Target, a bacterial type I restriction enzyme R protein N-terminal domain-containing protein: MSEELLQRNLLESPGKIGIWDFYNIGATSVKTLKEYGIIRNVDYGEVEKKKIDGLIVQRKKVIAVIEYKKPSEFRTLSQQEKAIKQEIQVAKKLDSKIIIAT

Starting minibinder: GPPVPFPIIDLDAPSSTTPETIRKGGKVTYIQDATMRATPEELESLKELMIYFTRQRTDGKITVTSEPLTKEPDKKGKYRYRIRLEVTEPDQ

Structure prediction before any mutation:
């Protein structure tokens, strides 16, 4: 099965966490998420080429952006904030108020 | 070892939480609190979310509890909640 077919299957068949859709998709661009209709079809500007590791969504509303981090990067709140500065910018453009850093 | 991190960062209402570690009876318990706004349905999904991502990091006992901090919902049906994540592992 090709890498493209595997990614397509994941984007078309998300998991569930409670009432939310869970896309555990690996490095996938905001542009691709838009093209598959997973998030709203609007202009996300500079972040469209940025990739995220996963997404929690309810009816195209982004609930949370997921970033998988190396274990040693999260010792303090200050280190967490530094480690996710780029992801904060992406989350704000997607109108997500939650980041999952794990 | 380092504590299991709280998996959720709330960008709109960051709570001031200092992770707490309790060592007792041959076990270590890591405790973190957060304050979040949610409907009751969203709160239950948030707890499931916390359990899912915390389970990826530990084989220990995971406990997620919550208590409402407001009596009435806001205009969007949301209450303020205190959410507590506890992870208990053997103390090695």
């Amino acid at each position: 099965m090709s890498e493209e077919l595997l990614q397509r299957n994941l984007l078309e068949s998300p998991g569930k966490i409670g009432i939310w859709d869970f896309y555990n998709i690996g490095a996938t661009s905001v542009k691709t998420l838009k093209e598959y209709g997973i998030i709203r079809n609007v202009d996300y500007g500079e972040v469209e080429k940025k990739k995220i590791d996963g997404l929690i969504v309810q009816r195209k509303k982004v609930i949370a952006v997921i970033e998988y981090k190396k274990p040693s990067e999260f010792r303090t709140l200050s280190q967490q904030e530094k480690a996710i500065k780029q992801e904060i910018q992406v989350a704000k453009k997607l109108d997500s108020k939650i980041i999952i850093a794990t | 070892g380092p504590p299991v991190p709280f998996p959720i960062i709330d960008l709109d209402a960051p709570s001031s939480t200092t992770p707490e570690t309790i060592r007792k009876g041959g076990k270590v318990t890591y405790i973190q609190d957060a304050t979040m706004r949610a409907t009751p349905e969203e709160l239950e999904s948030l707890k499931e979310l916390m359990i899912y991502f915390t389970r990826q990091r530990t084989d220990g006992k995971i406990t997620v509890t919550s208590e409402p901090l407001t009596k009435e919902p806001d205009k969007k049906g949301k209450y303020r909640y205190r959410i507590r994540l506890e992870v208990t592992e053997p103390d090695q």

All structures and binding outcomes here are computed predictions, not measurements.

## Design 1: positions 7, 9 and 52

Substituting P to Y at position 7, I to P at 9 and Y to H at 52 is expected to enhance affinity. The binder's first strand slides by two residues: P5 takes over the backbone hydrogen bond to target A101, and Y7 the one to target I99. Y7 also lies against target I84, I88 and I99, a hydrophobic surface suited to its ring. Binder L11 loses its bond to target K97, while H52 keeps target I17 but loses F22. No substitution can be credited alone, and all three enter the working design.

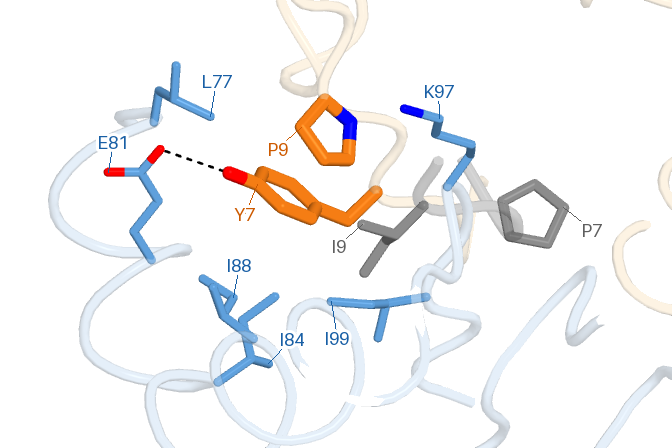
P to Y at 7 and I to P at 9 near target I84, I88 and I99, with the old binder laid onto the new pose; old side chains are gray, new ones orange and target residues blue. Here and below, any dashes link polar atoms that lie close in one sampled model; the discussion ignores those that don't recur across predictions.

## Design 2: positions 42 and 52

With E to I at position 42 and H to Y at 52, predicted binding is much weaker. I42 still touches target W20 and Y52 regains target F22, but binder M36, L46 and L48's predecessor E48 lose contact with target I98, W20 and I17, respectively. The helix may sit less well, though neither substitution can be singled out.

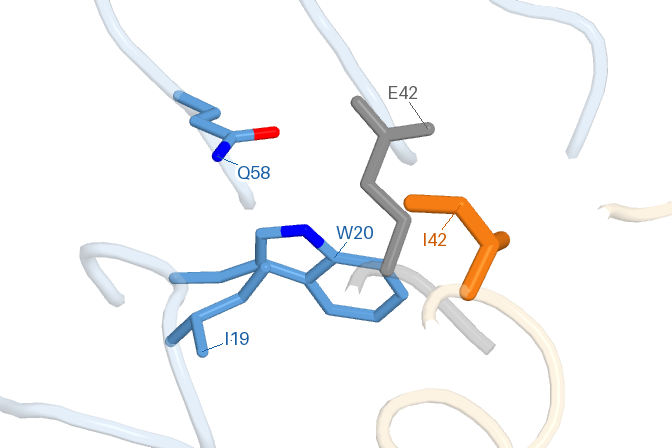
E to I at 42, with target I19, W20 and Q58.

## Design 3: position 45

S to Y at position 45 is predicted to be strongly deleterious. Binder S45 hydrogen-bonds to the backbone of target I19 and rests against W20, whereas the tyrosine variant has no reliable pose. The ring is probably too large for this close approach.

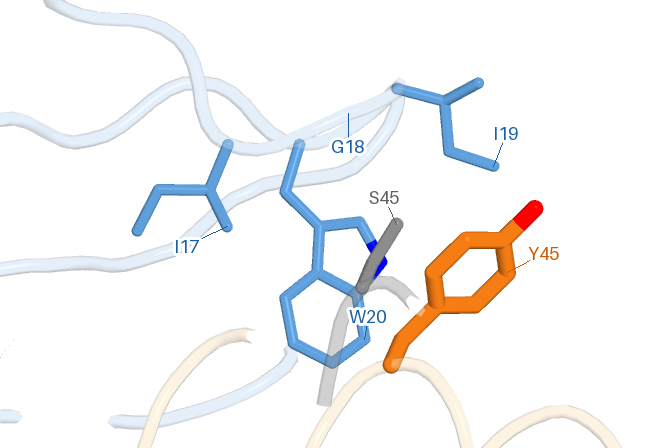
S to Y at 45, with target G18, I19 and W20.

## Design 4: positions 5, 9 and 53

Together, P to Q at position 5, P to Y at 9 and F to L at 53 are predicted to be neutral. The strand shifts again, pairing binder Q5, Y7 and Y9 with target T102, I100 and I98. L53 keeps target F22 but loses I66 and I100. Gains and losses may cancel, and the working design is unchanged.

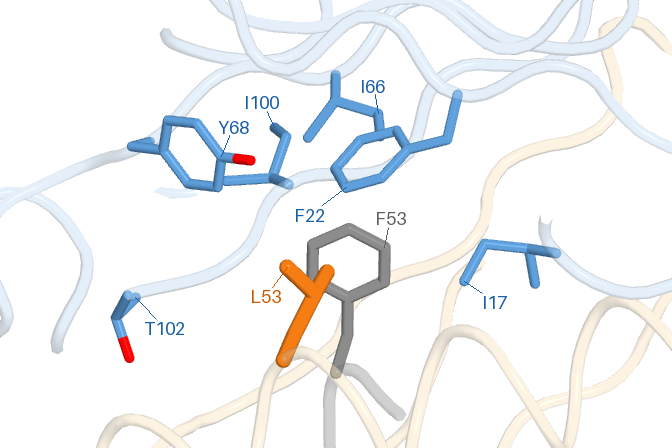
F to L at 53, with target F22, I66 and I100.

## Design 5: position 53

F to W at position 53 is expected to reduce affinity sharply. Tryptophan retains the contacts with target F22, I66 and I100 and adds I17, I56 and T102. These additions do not explain the result, though the larger ring may crowd the site.

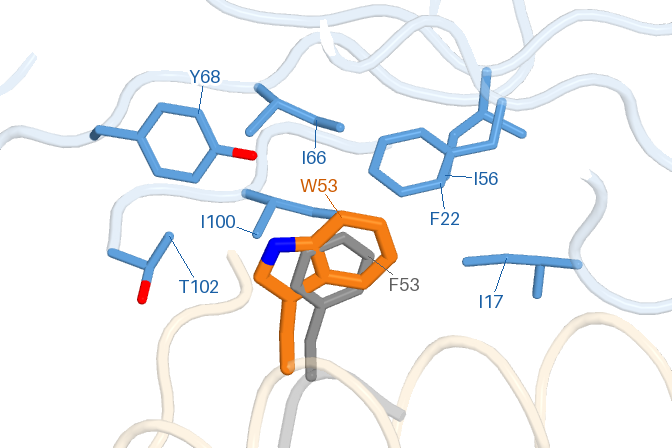
F to W at 53, with target I17, F22, I56, I66 and I100.

## Design 6: positions 6, 8 and 49

Predicted binding is far weaker after F to S at position 6, I to V at 8 and L to N at 49. The original residues cover target I100, I98 and, from position 49, I17, W20, I56 and I100. The variant cannot be placed with confidence, plausibly because smaller or polar side chains cover this hydrophobic surface poorly.

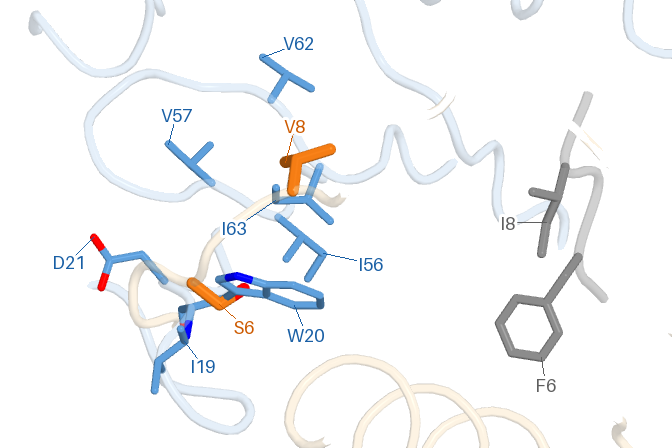
I to V at 8 and F to S at 6, laid onto the earlier pose, with target W20, I56 and V62.

## Design 7: position 49

L to F at position 49 is predicted to be highly deleterious. The ring keeps target I17 and I56 but trades W20 and I100 for F22, I66 and I99. The pose shifts, and binder P5 and F6 lose their hold on target residues 100 to 102. Hydrophobicity alone seems insufficient here, since shape also matters.

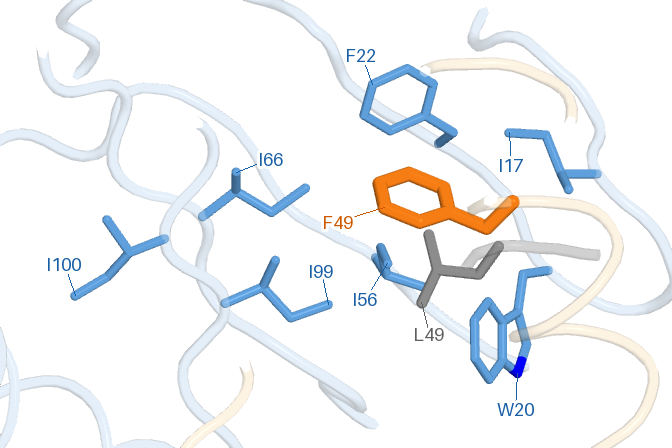
L to F at 49, with target I17, F22, I56 and I100.

## Design 8: position 5

P to L at position 5 is expected to enhance affinity. Leucine preserves the backbone bond to target A101 and reaches Q80 and I84 on the target helix. Binder V4 takes over the contact with target T102 and P2 meets target Q80, although Y7 loses target I88. Bridging the target's strand and helix probably explains the gain, and L5 joins the working design.

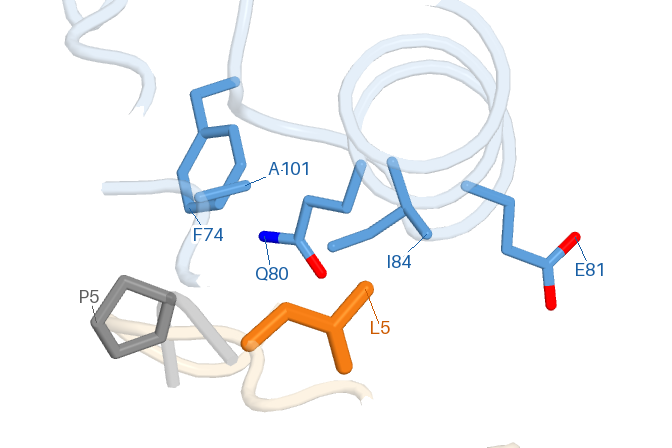
P to L at 5, with the old binder laid onto the new pose beside target Q80, I84 and A101.

## Design 9: positions 6, 48 and 49

Combining F to Q at position 6, E to D at 48 and L to T at 49 is expected to reduce affinity greatly. Q6 leaves target I100 for I84 and A101. The shorter D48 loses the hydrogen bond to target G18, and T49 only grazes the hydrophobic patch that leucine covers. Both strand and helix appear to loosen.

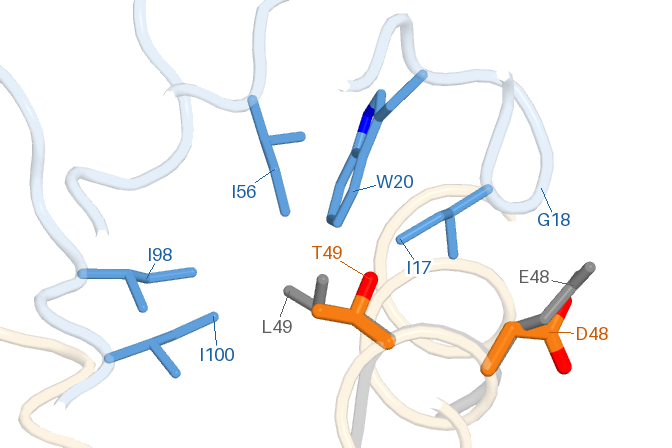
L to T at 49 and E to D at 48, with target I17, G18, I56 and I100.

## Design 10: position 34

A to L at position 34 leaves predicted binding about the same. Neither residue makes lasting contact with the target, and small rearrangements elsewhere appear to balance. The substitution is not kept.

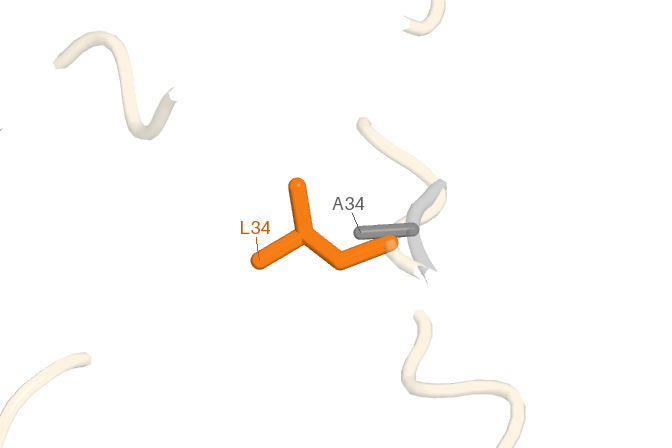
A to L at 34, with no target residue close enough to draw.

## Design 11: positions 48 and 53

Predicted binding is stronger with E to L at position 48 and F to L at 53. L48 gives up the hydrogen bond to target G18 and hardly reaches I17. L53 keeps target I100 but loses F22, I66 and Y68, while binder E41 picks up target I19. The contacts do not explain the gain, although leucine's strong helix preference may help. Both substitutions pass into the working design.

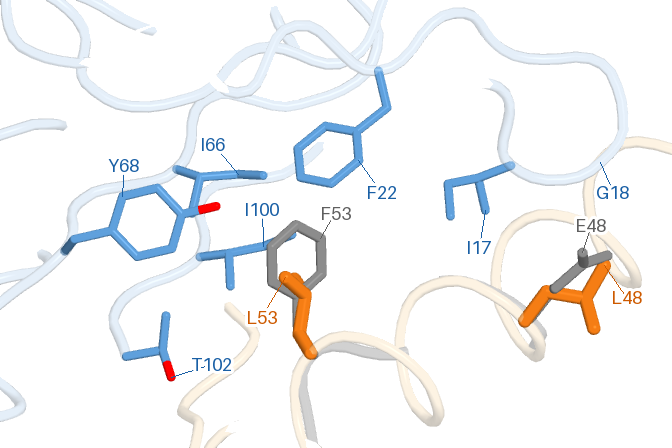
F to L at 53 and E to L at 48, with target I17, G18, F22 and I100.

## Design 12: positions 13 and 46

A to D at position 13 with L to M at 46 is predicted to be neutral. Position 13 stays off the interface. The flexible M46 keeps target W20 and also reaches I98, to no evident benefit, so neither is retained.

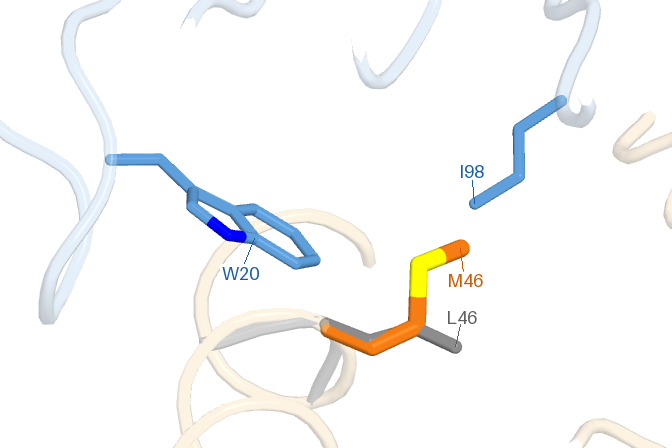
L to M at 46, with target W20 and I98.

## Design 13: positions 11 and 46

Pairing L to K at position 11 with L to M at 46 has little effect on predicted affinity. Position 11 has no stable target contact in this pose, and methionine again substitutes for leucine against target W20. The working design stands.

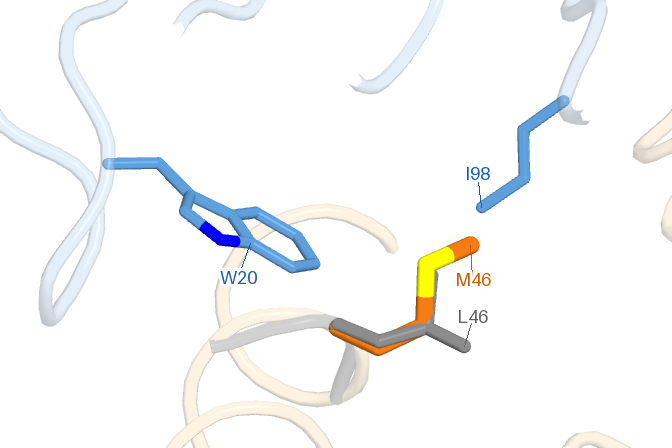
L to M at 46, beside target W20 and I98.

## Design 14: positions 72 and 78

E to T at position 72 and K to R at 78 are predicted to be neutral together. Both lie in binder loops that make no persistent target contact before or after, and neither is kept.

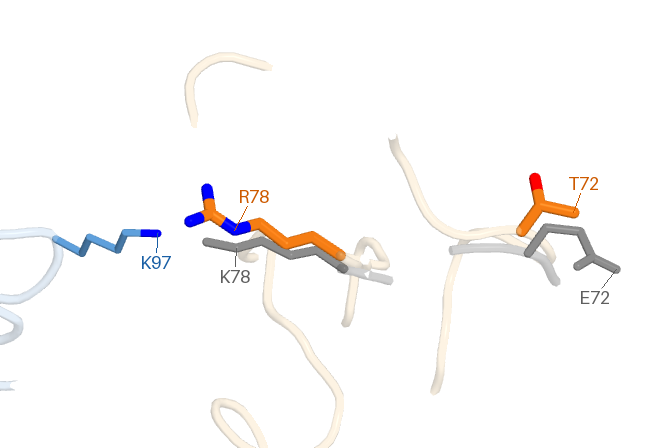
K to R at 78 and E to T at 72, with target K97.

## Design 15: position 20

Predicted binding is essentially unchanged by E to R at position 20. The charge reversal falls on the binder's second strand, away from the target, and is not adopted.

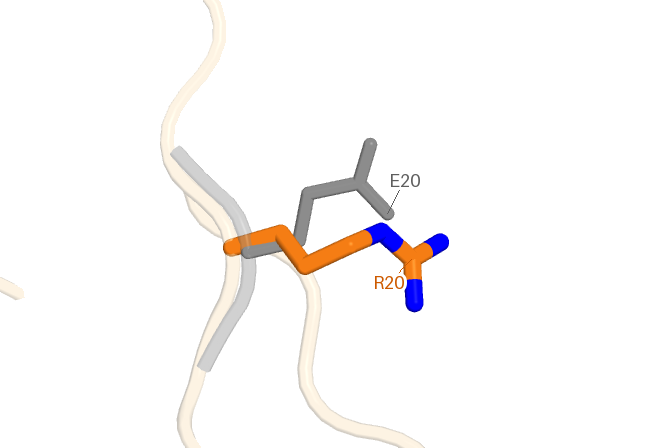
E to R at 20, with no target residue near enough to show.

## Design 16: positions 5 and 49

L to Q at position 5 with L to P at 49 is predicted to be severely deleterious. No dependable pose remains, and the leucines that meet target Q80 and I84 and target I17, I56 and I100 are both gone. Design 4 tolerates Q5 in another context, so the helix-breaking proline is the likelier cause.

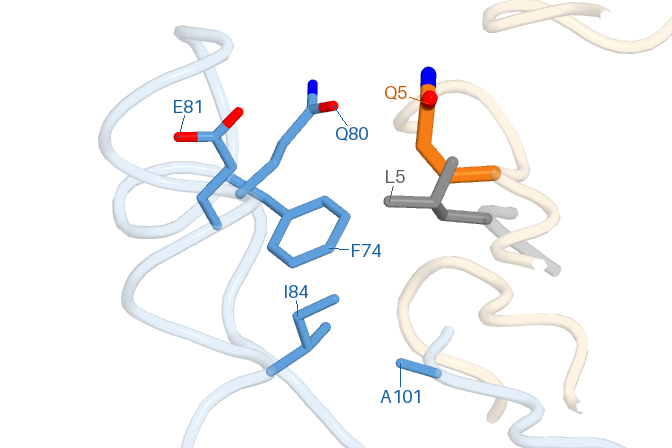
L to Q at 5, with target Q80, I84 and A101.

## Design 17: position 6

F to D at position 6 is expected to reduce affinity substantially. Aspartate scarcely touches target I100, the pose moves, and binder G1 and P2 lose their hydrogen bonds to target R75 and Q80. A small charged group probably cannot replace the ring that anchors the strand on this nonpolar surface.

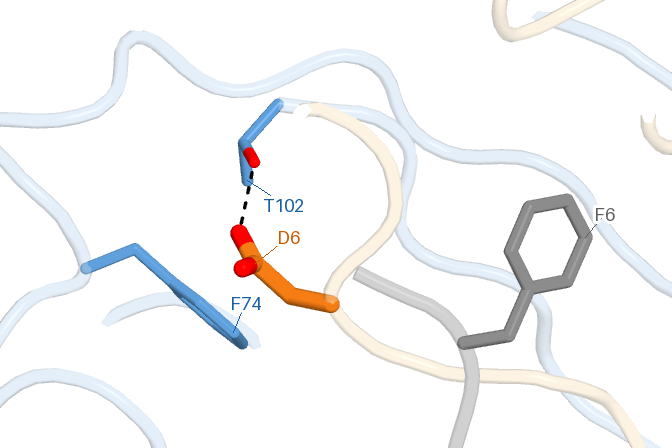
F to D at 6, with the old binder laid onto the new pose near target F74 and T102.

## Design 18: positions 2, 53 and 90

Predicted binding is weaker with P to N at position 2, L to F at 53 and P to D at 90. N2 loses the hold on target Q80, and binder G1 loses its bond to target R75. F53 regains target F22, I66 and Y68, while position 90 stays clear of the target. Either the loosened N-terminus or the bulkier residue at 53 could be responsible.

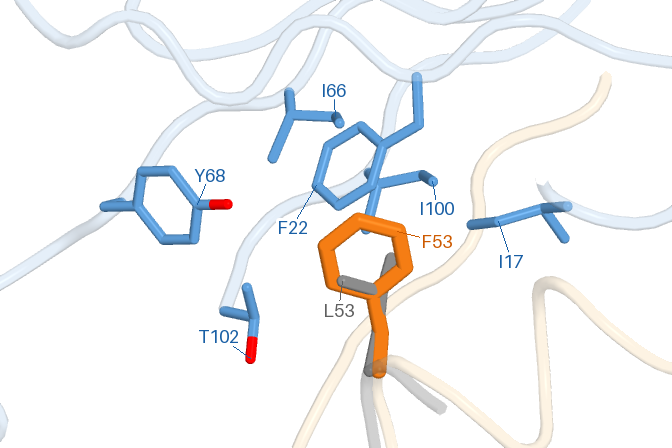
L to F at 53, with target F22, I66, Y68 and I100.

## Design 19: positions 5 and 42

L to I at position 5 with E to F at 42 is predicted to be neutral. I5 preserves leucine's contacts and adds target F74. F42 extends from target W20 to I63, K97 and I98, while binder E41 loses target I19. The broader coverage brings no net gain, and neither is carried forward.

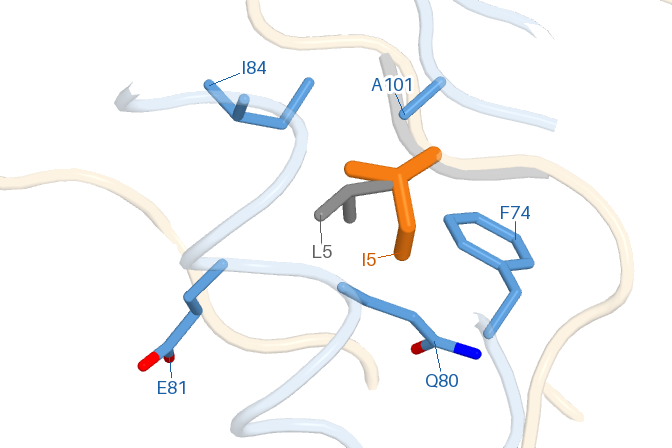
L to I at 5, with target F74, Q80, I84 and A101.

## What the predictions favor

Design 11 is the best overall, with a confidently modelled interface and far stronger predicted binding than the start. It carries L5, Y7, P9, L48, H52 and L53.

Final sequence: GPPVLFYIPDLDAPSSTTPETIRKGGKVTYIQDATMRATPEELESLKLLMIHLTRQRTDGKITVTSEPLTKEPDKKGKYRYRIRLEVTEPDQ

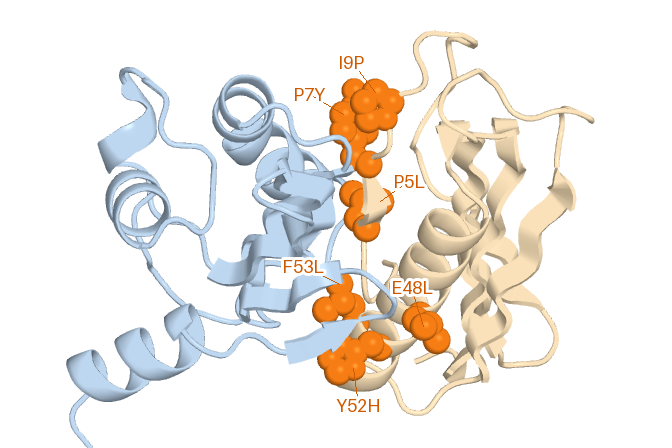
The final complex, with the target pale blue, the binder pale orange and side chains that differ from the start as orange spheres.

The predictions favor a binder strand paired with the backbone of target I99 and A101. It does best with leucine or isoleucine at 5 against target Q80 and I84, tyrosine at 7 over target I84 and I99, and phenylalanine at 6 on target I100. Binder G1 and P2 extend this grip to target R75 and Q80.

On the binder helix, they favor a small hydrogen-bonding serine at 45 beside target I19, leucine or methionine at 46 against target W20, and leucine at 49 on target I17, I56 and I100. H52 and the pair L48 and L53 belong to the best design, but their individual contributions are unresolved.

Avoid aromatic bulk at 45 and 49, tryptophan at 53, and polar residues at 6. Polar residues and proline at 49 also fare badly, though only tested in combination. Substitutions away from the interface offer little, and touching more target residues does not by itself improve predicted affinity.